Fitting a nanobody to a polar patch on a Helicobacter pylori protein

Amides, hydroxyls and exposed backbone groups already form hydrogen bonds with water, so a binder that covers them must offer good replacements. That is the problem at this site on an NAD(P)-binding domain-containing protein from Helicobacter pylori, where polar loops run beside a helix and a strand. All structures and effects on binding described here are computed by a model, and none is measured in a laboratory.

Target sequence: MEILQFIGYGNMAQAILEGAHEILSKRFILEVTGRNPEKIAPFLQEKNIQAQIVPYKDAIDIHQKFVFLLFKPYNLKDFNYQGQAKSVLSALAGVGFEALSNAINSLHYLKCMPNIASKFAL

Starting nanobody: EVQLVESGGGLVQAGESLRLSCAASGSLSSNYQAGWYRQPPGKQREGVAAINSDGYPLYAESVKGRFAISKANAKNTVYLQMNSLRPEDTAVYYCKVFSGGVAYWGQGTQVTVSS

Co-folded model of the target and the binder:
Amino acid sequence: MEILQFIGYGNMAQAILEGAHEILSKRFILEVTGRNPEKIAPFLQEKNIQAQIVPYKDAIDIHQKFVFLLFKPYNLKDFNYQGQAKSVLSALAGVGFEALSNAINSLHYLKCMPNIASKFAL
Amino acid sequence: EVQLVESGGGLVQAGESLRLSCAASGSLSSNYQAGWYRQPPGKQREGVAAINSDGYPLYAESVKGRFAISKANAKNTVYLQMNSLRPEDTAVYYCKVFSGGVAYWGQGTQVTVSS
């Protein structure tokens, strides 16, 4: 099964997980990471969501993952990344292909709206 | 100051092969990553193939089994072998190198596949 990595654990990540985790878990192993990803643990327990909380040390491991960018657009360059993602799915308003491709290495780059996450379910 | 120069593009018939090369001038980190992207006429640039620092390749589904990416680290050169070409492979092909946290892009080389 492929890995769907959520980089970000705020309101947007929680809304997507709450609305779509059952369908996403049929296709993906769900990971959540970020600067302090343990903060999502109470939400995951409360909603009975099966997602792995995966901290990082120096760089976020994105190798061969489907990477969902869910932090604020001005934080794009606040993270270091290692490896090469299969796809980067961006919900970052105002951030296009040039900015994404210069900041994070991936085979594919896709722009997503926050409400589009239910469409991944079906 | 890395500059990338693509070569090997051209006009071919469907079913034929081309080999694209991307030579980097300047110094690359030993763990650089590379990829090939293409922009078909009237469409957005899309990923074709990528290769990580360890030489592990990724391919777009549409090119799996037909294209092969490789790199020659001693020459700072990235290759794309394109076999069994189809008219839908027609595009400008761009080389990308990610080295030392910085992305570098080539100027692109045209590949045209006629039926």
């Amino acid at each position: 099964m492929e890995i769907l990595q959520f980089i970000g654990y705020g309101n947007m990540a929680q809304a997507i997980l709450e609305g779509a985790h059952e369908i996403l878990s049929k296709r993906f192993i769900l990971e959540v990471t970020g600067r302090n990803p343990e903060k999502i643990a109470p939400f995951l327990q409360e909603k009975n969501i099966q997602a792995q909380i995966v901290p990082y040390k120096d760089a976020i491991d994105i190798h061969q993952k489907f990477v969902f960018l869910l932090f604020k657009p001005y934080n794009l360059k606040d993270f270091n990344y290692q490896g090469q993602a299969k796809s980067v799915l961006s919900a970052l308003a105002g951030v296009g292909f040039e900015a994404l491709s210069n900041a994070i290495n991936s085979l594919h780059y896709l722009k997503c709206m926050p409400n589009i996450a239910s469409k991944f379910a079906l | 100051e890395v500059q990338l120069v693509e070569s090997g593009g051209g006009l071919v018939q469907a079913g034929e092969s081309l080999r694209l090369s991307c030579a980097a001038s300047g110094s690359l980190s030993s763990n650089y990553q590379a990829g090939w992207y293409r922009q078909p006429p009237g469409k957005q640039r899309e990923g074709v193939a990528a290769i990580n620092s360890d030489g592990y390749p990724l391919y777009a589904e549409s090119v799996k089994g037909r294209f092969a990416i490789s790199k020659a680290n001693a020459k700072n050169t990235v290759y794309l072998q394109m076999n069994s070409l189809r008219p839908e492979d027609t595009a400008v092909y761009y080389c990308k190198v990610f080295s030392g946290g910085v992305a570098y892009w080539g100027q692109g080389t045209q590949v045209t596949v006629s039926s």

Numbering is sequential along each chain, without antibody conventions. Each mutant is made from, and compared with, the best design so far, called the reference. Mutations are always in the nanobody.

What does F98Q do in CDR3, the third binding loop?

Prediction: Affinity is lower. The nanobody's Phe98 packs against target Asn105, whereas glutamine only grazes target Tyr81, Asn102 and Asn105. New contacts appear elsewhere, but binder Gln33 loses its hydrogen bond to Asn105. A flexible amide seems a poor substitute for the ring's broad face.

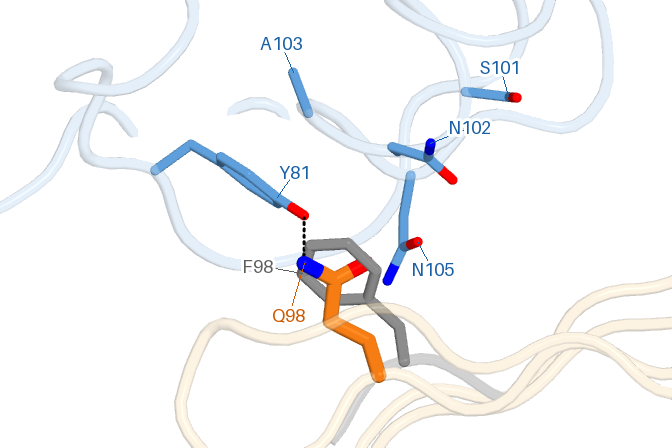
F98Q near target Asn102 and Asn105, with the old side chain gray, the new one orange and target residues blue. These views use one predicted model apiece and draw its polar contacts as dashes; some don't hold up in repeat predictions, and the text doesn't count them.

How does N52T, in CDR2, fare?

Prediction: The mutant is expected to be a far weaker binder. The nanobody's Asn52 packs on and hydrogen bonds to target His63, while its backbone bonds to target Gln84. With threonine, the model cannot place the nanobody reliably. Its branched side chain may lack the reach and geometry of the amide.

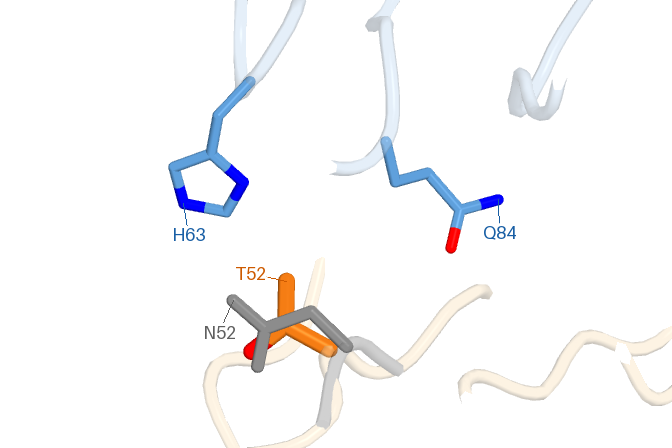
N52T with target His63 and Gln84.

What happens with Q33Y in CDR1?

Prediction: Affinity is about the same. Binder Gln33 hydrogen bonds to target Asn105, while tyrosine lies against target Gly83, Gln84 and Asn105. The added packing plausibly offsets the lost bond. The reference keeps glutamine.

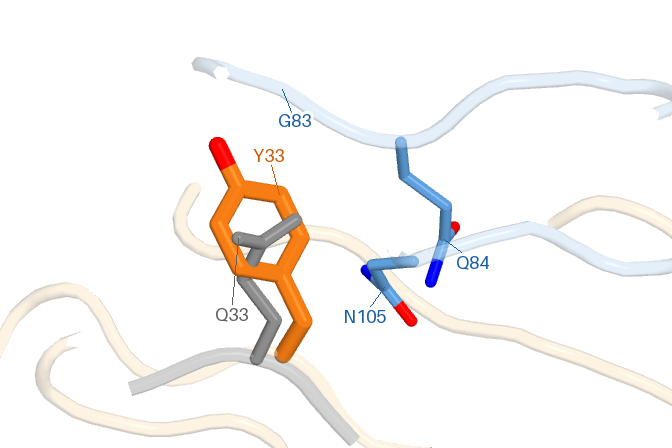
Q33Y with target Gly83, Gln84 and Asn105.

What is the effect of A103D in CDR3?

Prediction: Affinity is far lower. The nanobody's Ala103 rests against target Asn102, and the mutant has no dependable binding arrangement. Aspartate adds bulk and a charge that is costly to remove from water, and either could be the trouble.

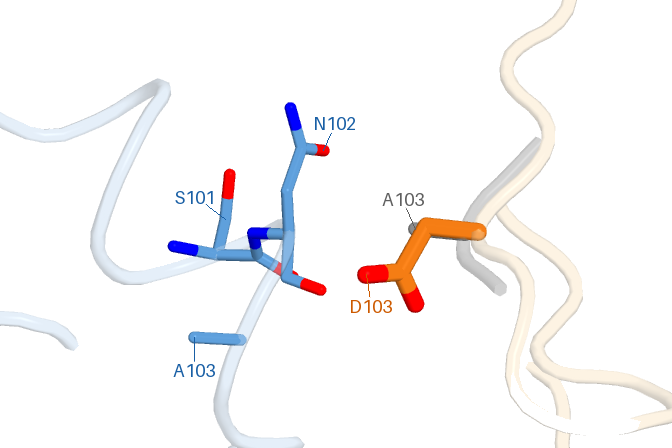
A103D laid onto the reference pose, beside target Ser101, Asn102 and Ala103.

What about F98Y, which adds one hydroxyl?

Prediction: This is expected to be a much weaker binder. Phenylalanine packs on target Asn105, but with tyrosine the model settles on no clear complex. The hydroxyl may lack room or a bonding partner.

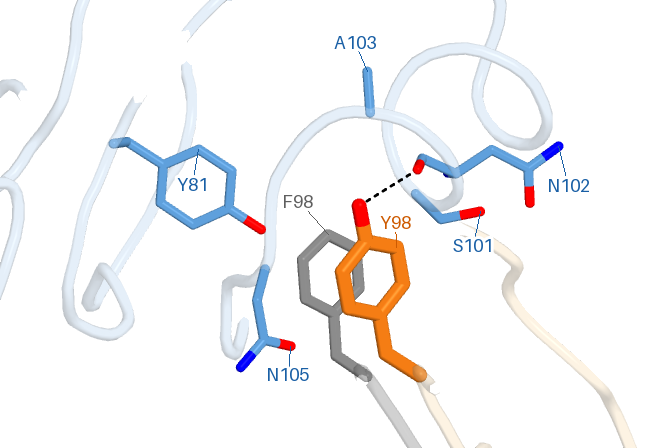
F98Y near target Tyr81, Asn102 and Asn105.

How does K96P, at the base of CDR3, compare?

Prediction: Affinity falls a long way. Binder Lys96 hydrogen bonds to the backbone of target Ser101 and to target Asn105 and Tyr109. Proline can donate none of these bonds and also constrains the backbone, which probably explains why the mutant's placement is uncertain.

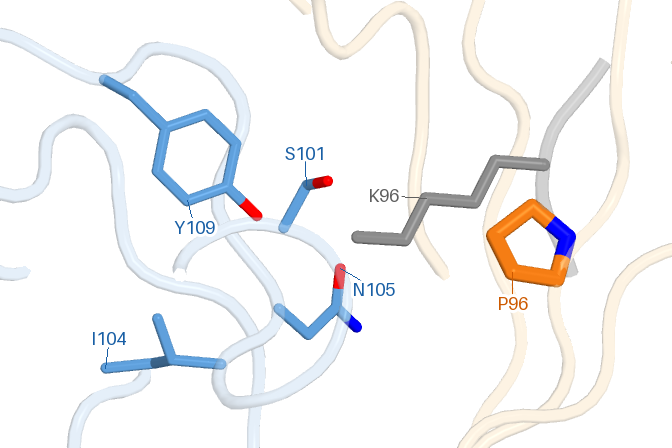
K96P with target Ser101, Ile104, Asn105 and Tyr109.

What follows when L58R in CDR2 is paired with F98L?

Prediction: The double mutant is expected to bind far more weakly. In the reference, Leu58 packs on target Lys86 and Phe98 on target Asn105. The mutant yields no trustworthy complex. Arginine could repel Lys86 and leucine could fit less well than the ring, but this pair cannot separate the effects.

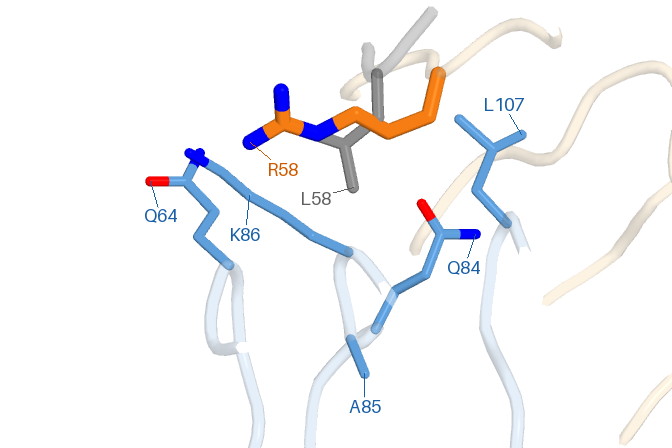
L58R with target Gln64, Gln84, Ala85, Lys86 and Leu107.

What does A34P do in CDR1?

Prediction: Affinity is lower. Binder Ala34 uses its backbone to hydrogen bond to target Gln84, and the mutant cannot be positioned with confidence. Proline has no backbone NH and restricts the chain's shape, so it may disrupt that bond.

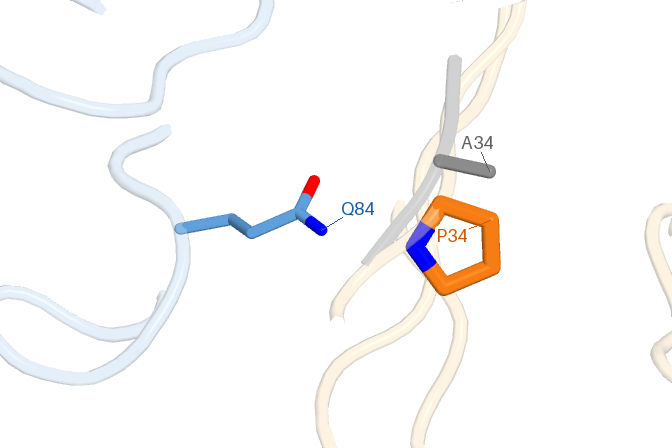
A34P with target Gln84.

How does L58Q fare?

Prediction: The mutant is expected to be a stronger binder. Where leucine packs on target Lys86, glutamine hydrogen bonds to target Gln84 and the backbone of target Ala85. Binder Gln33 also gains a bond to the Gln84 backbone. An amide seems well suited to this loop's exposed polar groups. L58Q is carried forward into the new reference.

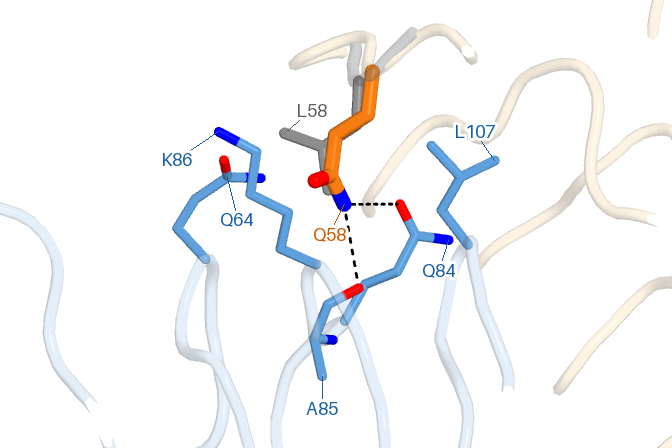
L58Q with target Gln64, Gln84, Ala85, Lys86 and Leu107.

What does F98L do on its own?

Prediction: Affinity is much lower. In this reference, Phe98 packs across target Ala103, Ile104 and Asn105, and leucine leaves the binding arrangement unresolved. A hydrophobic side chain is apparently not enough. This mutation could account for the earlier double mutant's result, so the effect of L58R remains unknown.

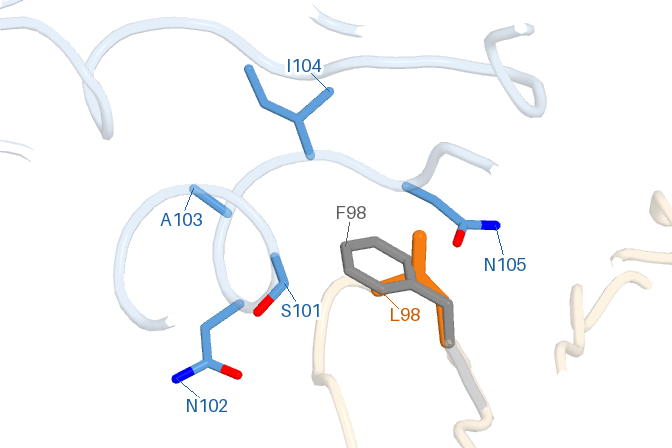
F98L laid onto the reference pose, near target Ala103, Ile104 and Asn105.

What happens with V102R in CDR3?

Prediction: Affinity is essentially unchanged. Binder Val102 has no consistent contact with the target, and arginine only brushes target Asn102. Binder Lys96 loses its bond to the target Ser101 backbone, at no evident net cost. Valine stays.

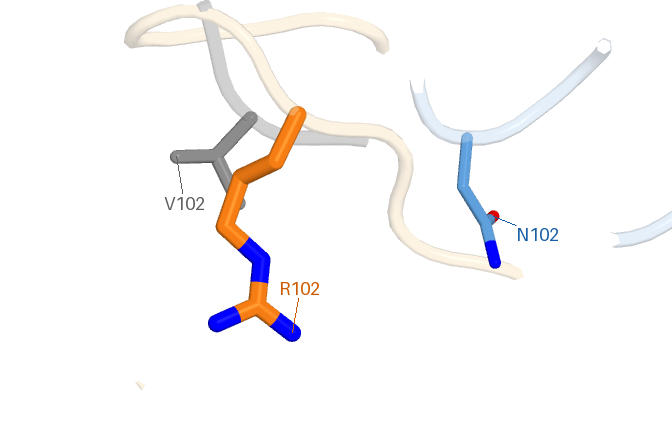
V102R with target Asn102.

What comes of combining Y56T in CDR2 with S99D in CDR3?

Prediction: Affinity is higher. Binder Tyr56 packs on target Gln64, which threonine hardly reaches, and neither serine nor aspartate at binder position 99 keeps a steady contact. The backbone of binder Asn52 picks up a bond to target Gln84, while binder Gln33 and Gln58 each lose one to that residue. These contacts do not explain the gain, and neither mutation can be credited alone. Both enter the reference.

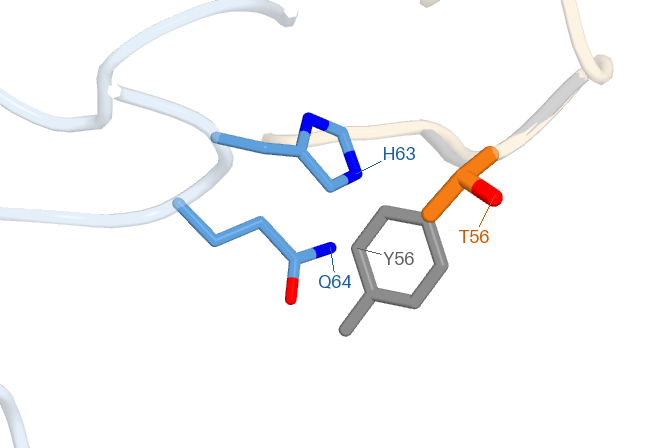
Y56T with target His63 and Gln64.

What is the effect of I51P in CDR2?

Prediction: A far weaker binder is expected. The nanobody's Ile51 only skims target Gln84, and proline makes no lasting contact. The larger changes lie elsewhere: binder Gln33 loses a bond to the target Gly83 backbone, binder Ala34 its bond to Gln84, and binder Ala50 its packing on target Leu107. Ile51 may hold these residues in position.

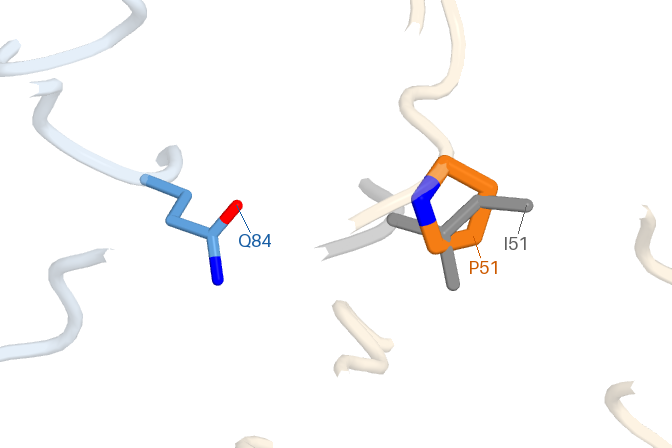
I51P with target Gln84.

And I51Y, at the same position?

Prediction: Affinity is again far lower. Tyrosine also loses the light touch on target Gln84. Binder Ala34 and Asn52 give up their backbone bonds to Gln84, and Ala50 leaves target Leu107, although binder Gly47 and Gln58 gain bonds. Two very different replacements disturb overlapping contacts, suggesting that isoleucine's shape supports the binding surface.

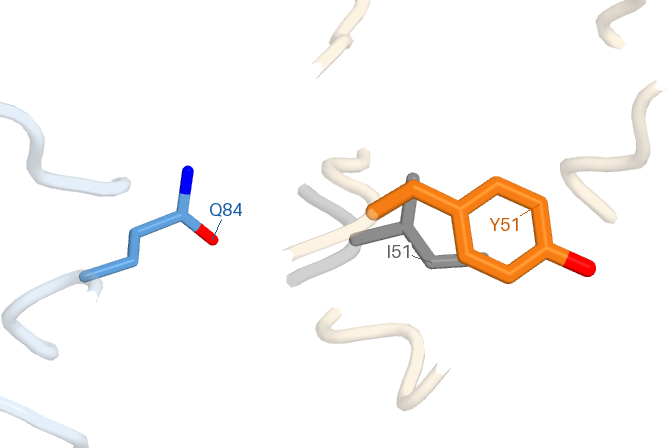
I51Y with target Gln84.

How does F98N compare?

Prediction: The mutant is expected to bind much more weakly. Phenylalanine covers target Ala103, Ile104 and Asn105, while asparagine gives no convincing complex. Every replacement tried here loses ground, which points to a need for this ring's particular shape. The contacts do not show why glutamine costs least.

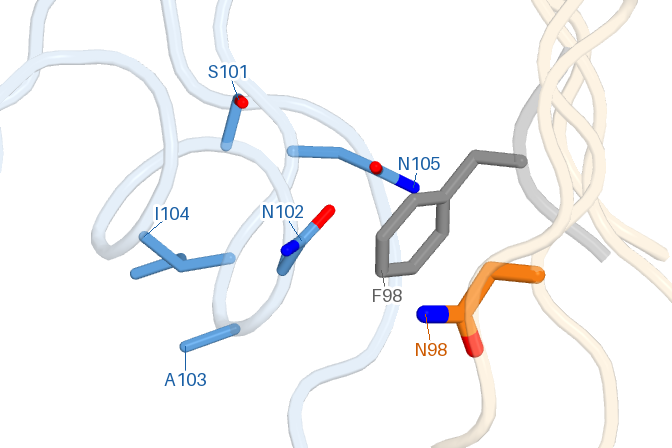
F98N near target Ala103, Ile104 and Asn105.

What happens when Q33N is paired with A103Q?

Prediction: Affinity is far lower. Binder Gln33 bonds to target Asn105 and the Gly83 backbone, and binder Ala103 packs on target Asn102. The mutant has no reliable placement. Asparagine may be too short to bridge both partners, or glutamine too large for alanine's place, but neither mutation is tested alone.

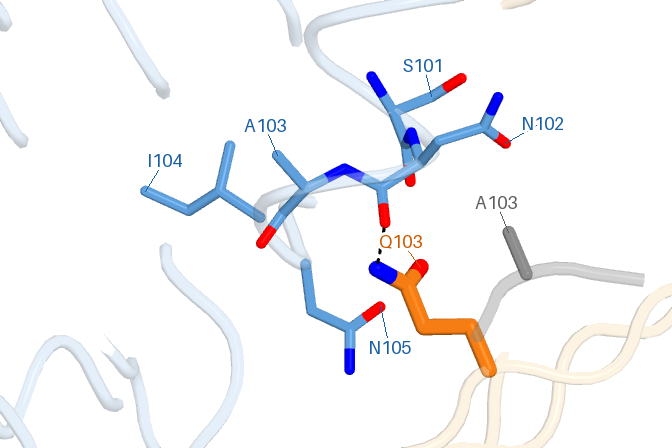
A103Q near target Ser101, Asn102 and Asn105.

The best design overall carries Y56T, L58Q and S99D. Its predicted affinity is far higher than that of the starting nanobody, with moderate confidence in the modelled interface.

Final nanobody: EVQLVESGGGLVQAGESLRLSCAASGSLSSNYQAGWYRQPPGKQREGVAAINSDGTPQYAESVKGRFAISKANAKNTVYLQMNSLRPEDTAVYYCKVFDGGVAYWGQGTQVTVSS

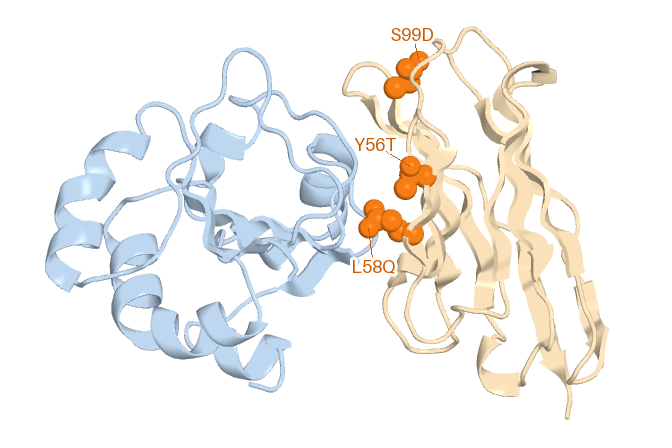
The final complex, with the target pale blue, the nanobody pale orange and side chains that differ from the start as orange spheres.

Along the target's loop from Gly83 to Ala85, the predictions favor hydrogen bonding, supplied by binder Gln58, Gln33 and the backbones of Ala34 and Asn52. Tyrosine does about as well at position 33, while asparagine is preferred to threonine at 52, beside target His63. Thr56 and Asp99 are favored as a pair.

Around target Ser101 to Tyr109, the predictions favor lysine at binder position 96 as a hydrogen bond donor, phenylalanine at 98 for packing, and small alanine at 103. The nanobody's framework completes the interface, with Tyr37 bonding to the target Ser106 backbone and Arg45 and Trp105 packing on target Phe97, though none of these is varied.

The predictions argue against proline at binder positions 34, 51 and 96, aspartate at 103, and replacing Phe98. They also favor keeping Ile51, which scarcely meets the target but appears to support the residues that do.